The binder covers a largely hydrophobic surface on the polymerase/histidinol phosphatase N-terminal domain-containing protein from a Chloroflexota bacterium, made up of several strands, neighbouring loops and one side of a helix. All structures and binding changes here are predictions from a computational model, not observations.

Target: MLKADLHVHTCYSADCGTPLDKIVARCLQIGINCIAIADHNSIAGALKLKEIAPFNVIVAEEIMTPIGELMGLFLTQEIPRGLSAQETITRIKSQGGLVNIPHPFGHSFR

Starting binder, 93 residues: QSESELDRYPELVRFADRLAKLMGAESVSVELVEEVEEDGGEEIVRLRVTLSVRDENGELRILRFYVRFRRFRDENGNVILSKLSVEVDENAQ

Structure prediction before any mutation:
């Protein structure tokens, strides 16, 4: 059975203190076997977790742009913060990644 | 004609394909099971994904799950997803 969490931050994000080994332990405890690690402006935590986790890790990044944060899923290369939203989307797509909005803008349904 | 429903969602088919490759699946099938358009042009979409994956003993296992998201197009025509989640079938499908 696939059980996944597609928006996980690690201690590689300034707003999260969760160490990688605690993430692994919690996923094993509750049966999550696929996660997307989307730290702010970095893929380093995702790459490290992919090395050590006994389950599938999607390398992702939550990337700051002038109009808000975008998430790239299935990344292989880190994308720098501060590029335009369109250039960020282009770089996500050029690596075969998918674009996701982790915090919908004001026209969304929240 | 019937396959054209998924043609509207190439990014979502790509998501399923990338996940299948990540998991080492030998086959993947994708089925659109929910599509609801909301005010503001956002769509709520649910795909049923079926993978065949070999376990640690080399036996073929069938995995089924749902991928749910909201999607819209921005002013440049890019498809943008939001609230992307993977949902398990609690009835063990």
């Amino acid at each position: 059975m696939l059980k996944a969490d597609l928006h996980v931050h690690t201690c590689y994000s300034a707003d999260c203190g969760t160490p990688l080994d605690k993430i692994v332990a919690r996923c094993l405890q509750i049966g999550i076997n696929c996660i997307a690690i989307a730290d702010h402006n970095s893929i380093a935590g995702a790459l490290k977790l992919k090395e050590i986790a006994p389950f599938n890790v999607i390398v992702a990044e939550e990337i700051m742009t002038p109009i808000g944060e975008l998430m790239g899923l299935f990344l292989t290369q880190e994308i720098p913060r501060g590029l335009s939203a369109q250039e960020t989307i282009t770089r996500i797509k050029s690596q075969g990644g998918l674009v996701n909005i982790p915090h919908p803008f004001g026209h969304s349904f929240r | 004609q019937s396959e054209s429903e998924l043609d509207r969602y190439p990014e979502l088919v790509r998501f399923a394909d990338r996940l299948a490759k990540l998991m080492g699946a030998e086959s993947v099938s994708v089925e659109l099971v929910e599509e609801v358009e909301e005010d503001g042009g956002e769509e709520i979409v649910r795909l049923r994904v079926t993978l065949s994956v070999r376990d640690e003993n080399g036996e073929l296992r069938i995995l089924r799950f749902y991928v749910r998201f909201r999607r819209f197009r921005d002013e440049n025509g890019n498809v943008i997803l939001s609230k992307l989640s993977v949902e398990v079938d609690e009835n063990a499908q």

The binder's second helix rests against target Ile58, Phe74 and Leu98, while its fourth strand pairs with the backbone of target Val99 and Ile101. Each step mutates the current lead, initially this design, and is compared with it.

The first step is D39T+D74E+K83L. Binder Asp39 has no lasting target contact, Asp74 grazes target Gln86 and Ile89, and Lys83 brushes Asn100, Ile101 and Pro104. The modelled interaction gets much weaker, and the lead is unchanged. No reliable bound structure emerges, and such faint starting contacts do not explain why.

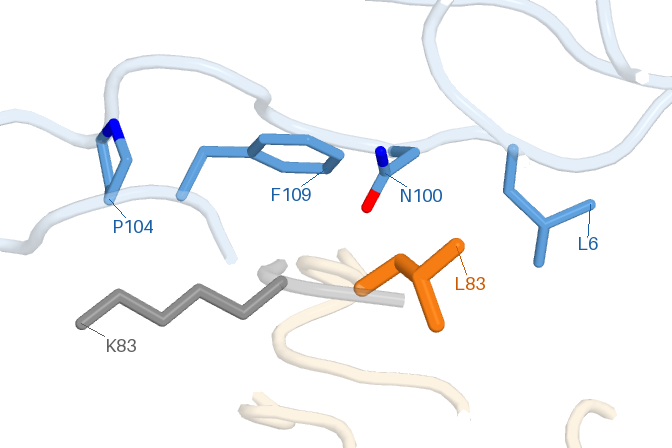
K83L near target Leu6, Asn100 and Pro104, with the old side chain gray, the new one orange and target residues blue. Throughout, dashed lines are the polar contacts of just the one model drawn; only those that persist from model to model count as bonds in the text.

Next comes R70I+S85R. Binder Arg70 makes no stable contact, and Ser85 only skims target Leu6. Predicted binding is about the same, so neither mutation is kept. Ile70 stays off the target and Arg85 still skims Leu6, suggesting that both positions are peripheral.

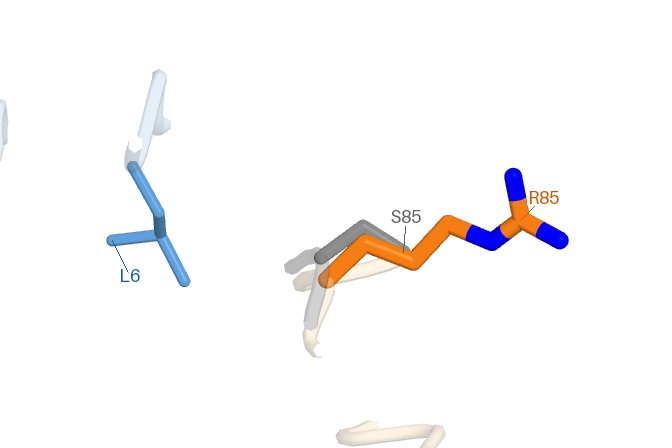
S85R beside target Leu6.

D39E lengthens an acidic side chain on the binder's first strand that has no regular target partner. The modelled interaction holds level, and Asp39 stays. Glutamate keeps the charge and finds no partner either.

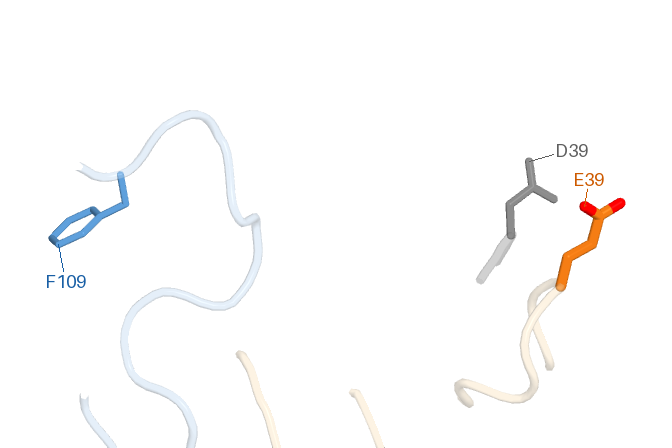
D39E with target Phe109.

In L22V+V88P, binder Leu22 on the second helix starts against target Asn56, Val57 and Ile58, and Val88 on the fourth strand against Met1. The variant is expected to be a stronger binder and becomes the current lead. Val22 trades Val57 for Phe74, binder Met23 gains Cys34 and Asn56, and Pro88 keeps Met1. The shorter valine may let the helix settle more snugly, though proline's share cannot be separated.

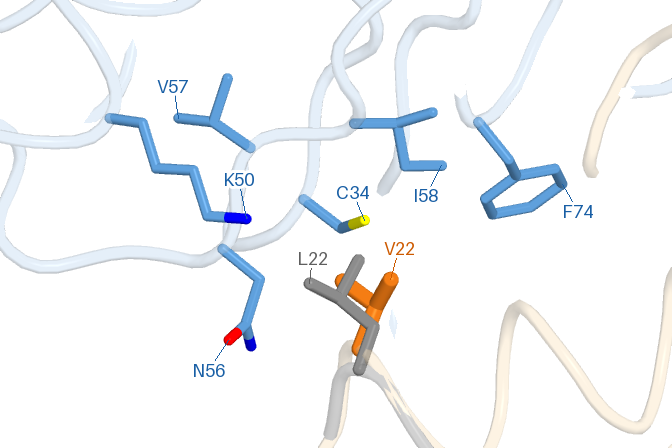
L22V among target Cys34, Asn56, Val57, Ile58 and Phe74.

E11R+F15I alters the same helix, where Glu11 grazes target Leu98 and Phe15 lies against Phe74 and Leu98. The modelled interaction weakens sharply, and the pair is dropped. The binder has no dependable placement. Losing the aromatic ring could leave a gap, and arginine could be repelled by nearby target Lys93.

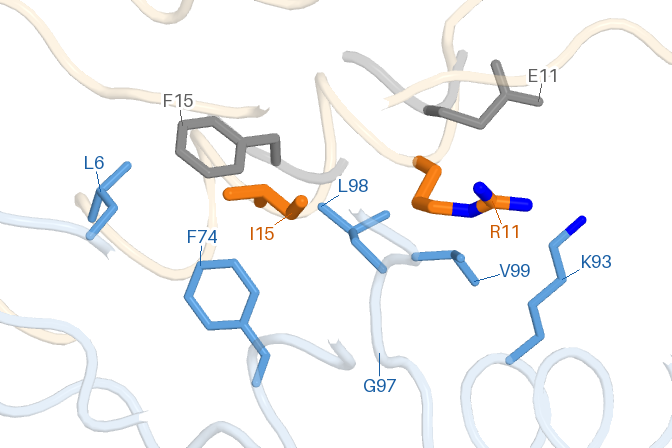
E11R+F15I laid onto the earlier design's pose, with target Phe74, Lys93 and Leu98.

The following step is L19K+L63M+S85R. Binder Leu19 lightly touches target Cys34, Ile58 and Phe74, Leu63 brushes Met1, and Ser85 skims Leu6. A much weaker binder is expected, so the lead stands. No convincing complex forms. Arg85 was tolerated earlier and methionine resembles leucine, so the likeliest cause is lysine's charge facing a nonpolar patch.

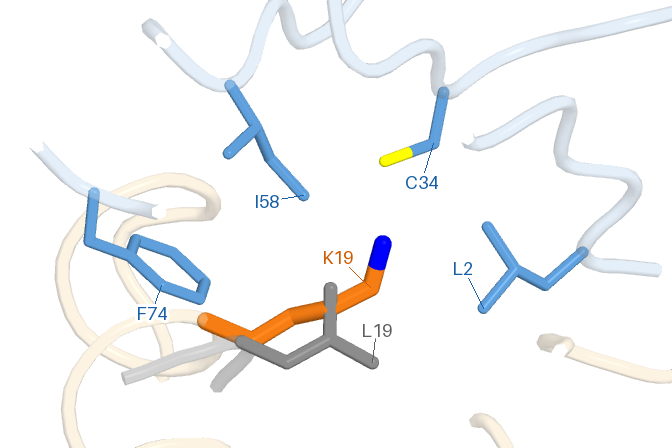
L19K with target Leu2, Cys34, Ile58 and Phe74.

L63R+N78R replaces binder Leu63, in faint contact with target Met1, and Asn78, which hydrogen-bonds to Gln86 and lies against Ile89. Predicted binding falls steeply, and both are discarded. The model cannot place this variant with confidence. Arginine may be too long to reproduce asparagine's hydrogen bond, or may unsettle the nonpolar packing at position 63.

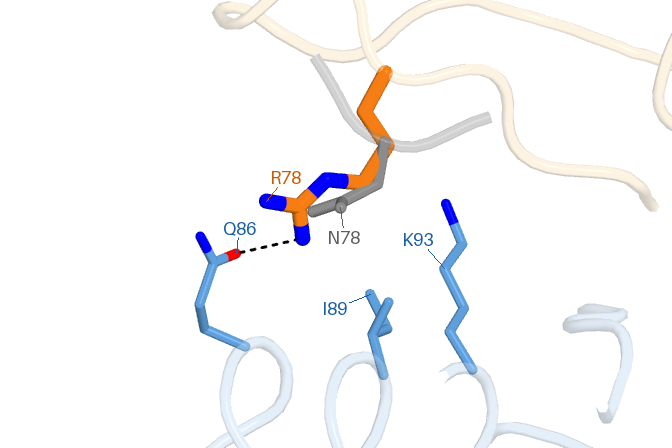
N78R near target Gln86, Ile89 and Lys93.

With F65M+K83A, the affected contacts are binder Phe65 on target Leu2 and Lys83, now resting on Pro104. The modelled interaction is essentially unchanged, and the lead remains. Met65 still covers Leu2 and Ala83 makes a backbone hydrogen bond to Asn100, while binder Leu84 loses Leu6. Neither the ring nor the charge appears essential.

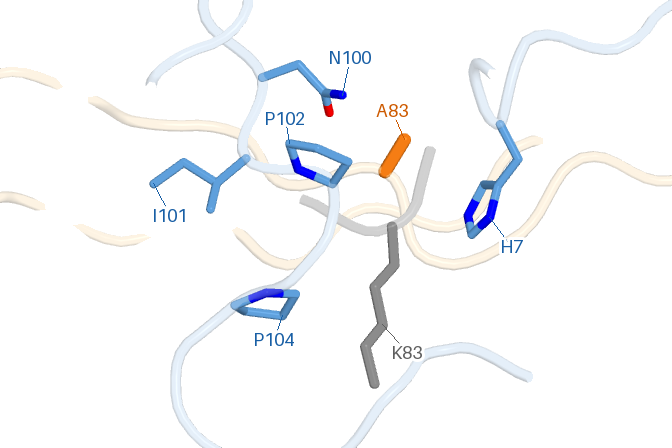
K83A near target Asn100, Ile101 and Pro104.

L81V changes the binder residue whose backbone pairs with target Val99 and Ile101. Expected binding stays about level, and leucine is retained. Val81 keeps the Ile101 pairing but loses Val99, and a backbone hydrogen bond to Asn100 shifts from binder Ser82 to Leu84. These changes may offset each other.

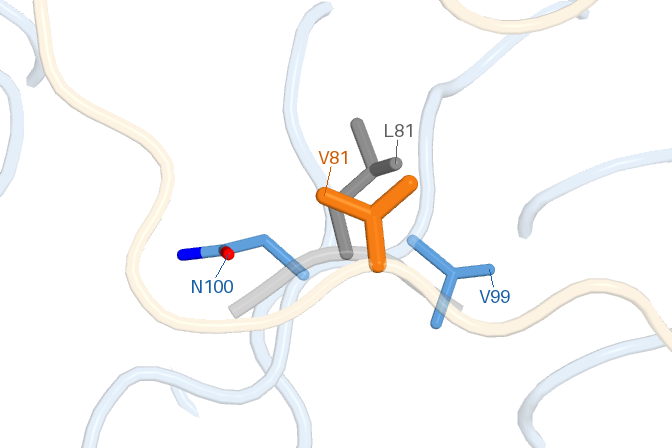
L81V beside target Val99 and Asn100.

L63G+P88A shrinks the binder residues around target Met1, which Leu63 grazes and Pro88 sits against. The modelled interaction gets weaker, and neither is adopted. Ala88 still reaches Met1, but Gly63 does not. Glycine may also loosen the binder's third strand.

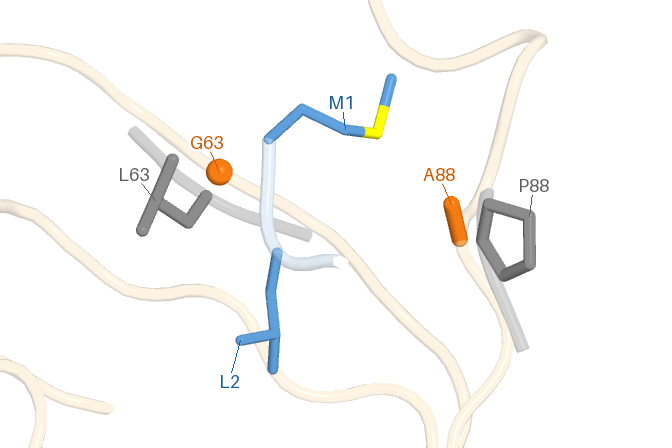
L63G+P88A near target Met1 and Leu2.

Then comes L19F+G41D. Binder Leu19 only lightly meets target Cys34, Ile58 and Phe74, and Gly41 sits in a loop without lasting contact. This design is expected to bind more strongly and takes over as the current lead. Phe19 presses on Leu2, Cys34 and Ile58, while Asp41 stays clear. The ring probably fills nonpolar space that leucine left open, consistent with the lysine variant's poor showing, although it is not tested alone.

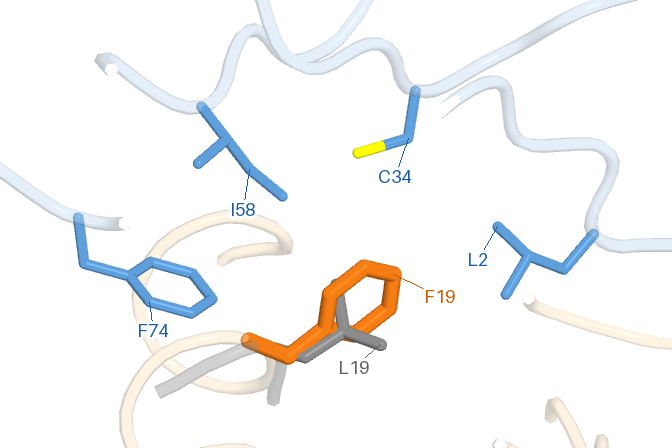
L19F among target Leu2, Cys34, Ile58 and Phe74.

K83I replaces the fourth-strand lysine that rests on target Pro104. The modelled interaction gets stronger, and Ile83 joins the lead. It contacts Leu6 and Asn100 and makes a backbone hydrogen bond to Asn100, while binder Ser82 bonds to the Ile101 backbone. The alanine variant made those bonds without a gain, so isoleucine's nonpolar bulk and preference for strands probably matter. Leucine here accompanied a large predicted loss, albeit with other mutations, so greasiness alone may not suffice.

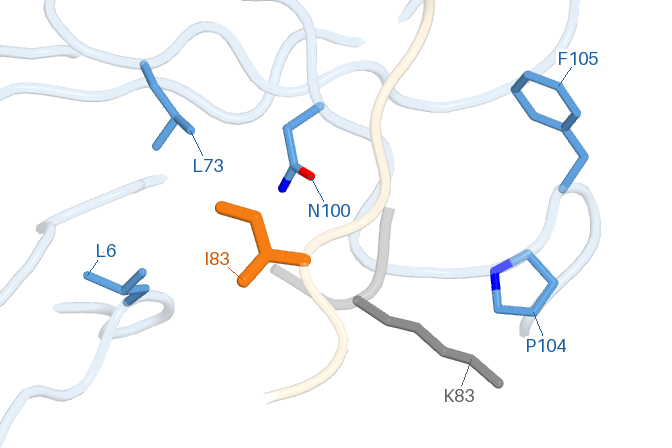
K83I with target Leu6, Leu73, Asn100 and Pro104.

In F72I+L81V, binder Phe72 on the third strand starts against target Ile101, and Leu81 pairs with Val99 and Ile101. The result is expected to be a weaker binder and is set aside. Ile72 hardly reaches Ile101, while Val81 keeps the pairing and touches Leu98 and Asn100. Since L81V alone was neutral in an earlier lead, thinner cover over Ile101 is a plausible cause.

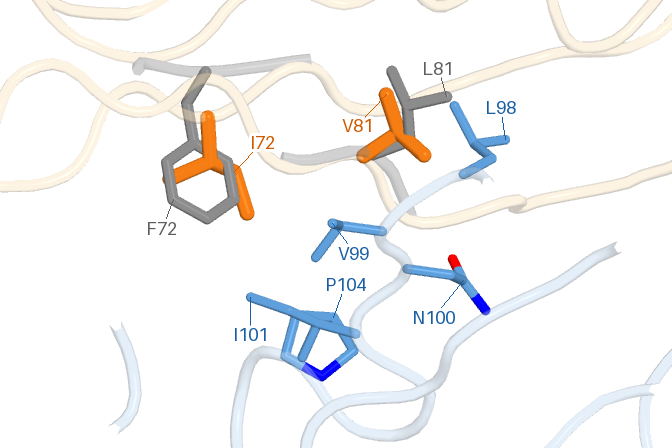
F72I+L81V along target Leu98, Val99, Asn100 and Ile101.

F15A+F65L removes the binder rings lying on target Phe74 and Leu98 (Phe15) and on Leu2 (Phe65). The modelled interaction weakens, leaving the lead in place. Ala15 keeps Leu98 but loses Phe74, whereas Leu65 still meets Leu2. Methionine was tolerated at 65 and the Ile15 variant also fared poorly, which points toward the missing ring at 15.

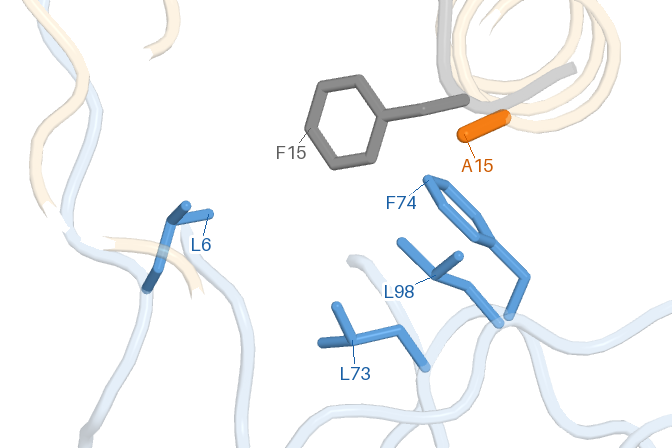
F15A with target Leu6, Leu73, Phe74 and Leu98.

The next step is R71H+F72I+I80M. Binder Arg71 has no persistent contact, Phe72 touches target Ile101, and Ile80 covers Val99 and Ile101. A stronger binder is expected, and all three mutations enter the current lead. His71 stays off the target, Ile72 again only grazes Ile101, and Met80 keeps isoleucine's partners. Binder Glu11 gains a salt bridge with target Lys93, and binder Val79 a backbone hydrogen bond to it. Flexible methionine may compensate for the smaller residue at 72, but no mutation is isolated.

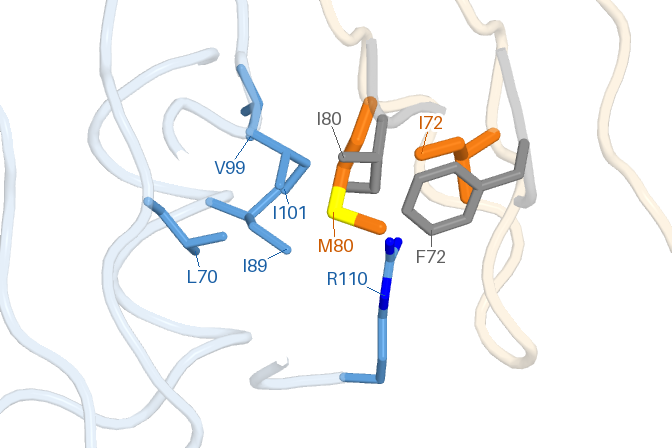
I80M+F72I near target Ile89, Val99 and Ile101.

I72F+L81A+P88D changes binder Ile72, grazing target Ile101, Leu81, paired with Val99 and Ile101, and Pro88, resting on Met1. The modelled interaction gets weaker, and the lead is kept. Phe72 regains Ile101, but Ala81 loses the Val99 pairing and Asp88 puts a charge against Met1. Val81 lost that pairing earlier without a predicted cost, so alanine's poor strand preference, the new charge or crowding between Phe72 and Met80 may contribute.

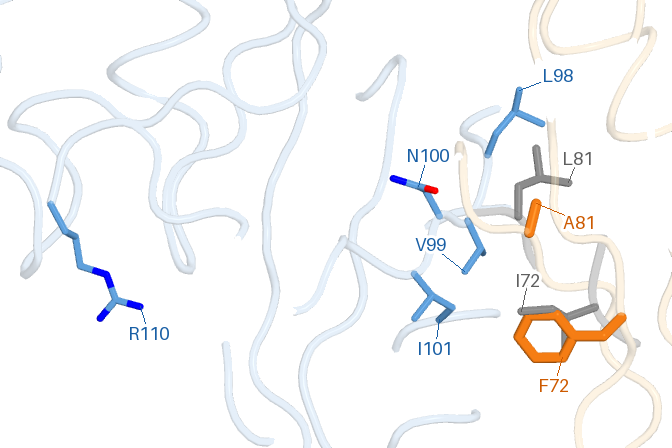
L81A+I72F along target Leu98, Val99, Asn100 and Ile101.

The best design carries L19F+L22V+G41D+R71H+F72I+I80M+K83I+V88P. It is expected to be a much stronger binder than the start, with a confidently modelled interface.

Final binder: QSESELDRYPELVRFADRFAKVMGAESVSVELVEEVEEDGDEEIVRLRVTLSVRDENGELRILRFYVRFRHIRDENGNVMLSILSVEPDENAQ

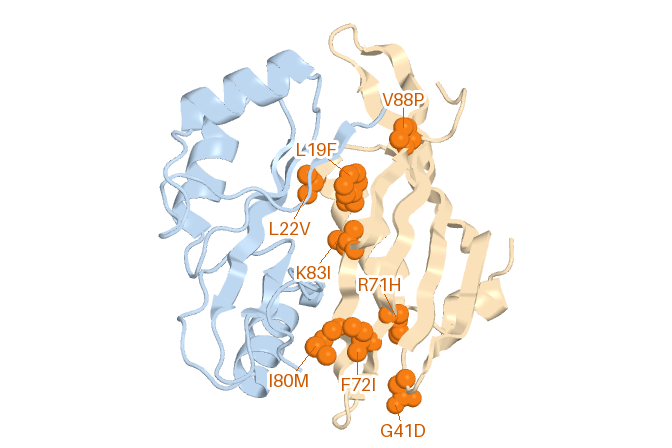
The final complex, with the target pale blue, the binder pale orange and side chains that differ from the start as orange spheres.

For this target, the predictions favor a nonpolar helix face beside a paired strand. On the binder's helix, they favor Phe15 against target Phe74 and Leu98, Phe19 against Leu2, Cys34 and Ile58, and compact Val22 next to Met23. On the strand, they favor Met80 over target Val99 and Ile101, leucine at 81 with its backbone paired to those residues, and branched, nonpolar Ile83 against Leu6 and Asn100. Binder Leu63, Phe65 and Pro88 provide nonpolar cover for target Met1 and Leu2, with some latitude at 65. At the rim, the favored design pairs binder Glu11 with target Lys93, and Asn76 and Asn78 with Gln86. The mutations to avoid, all judged in combinations, are smaller side chains at 15, charges at 19, 63 or 88, arginine at 11 or 78, glycine at 63 and alanine at 81.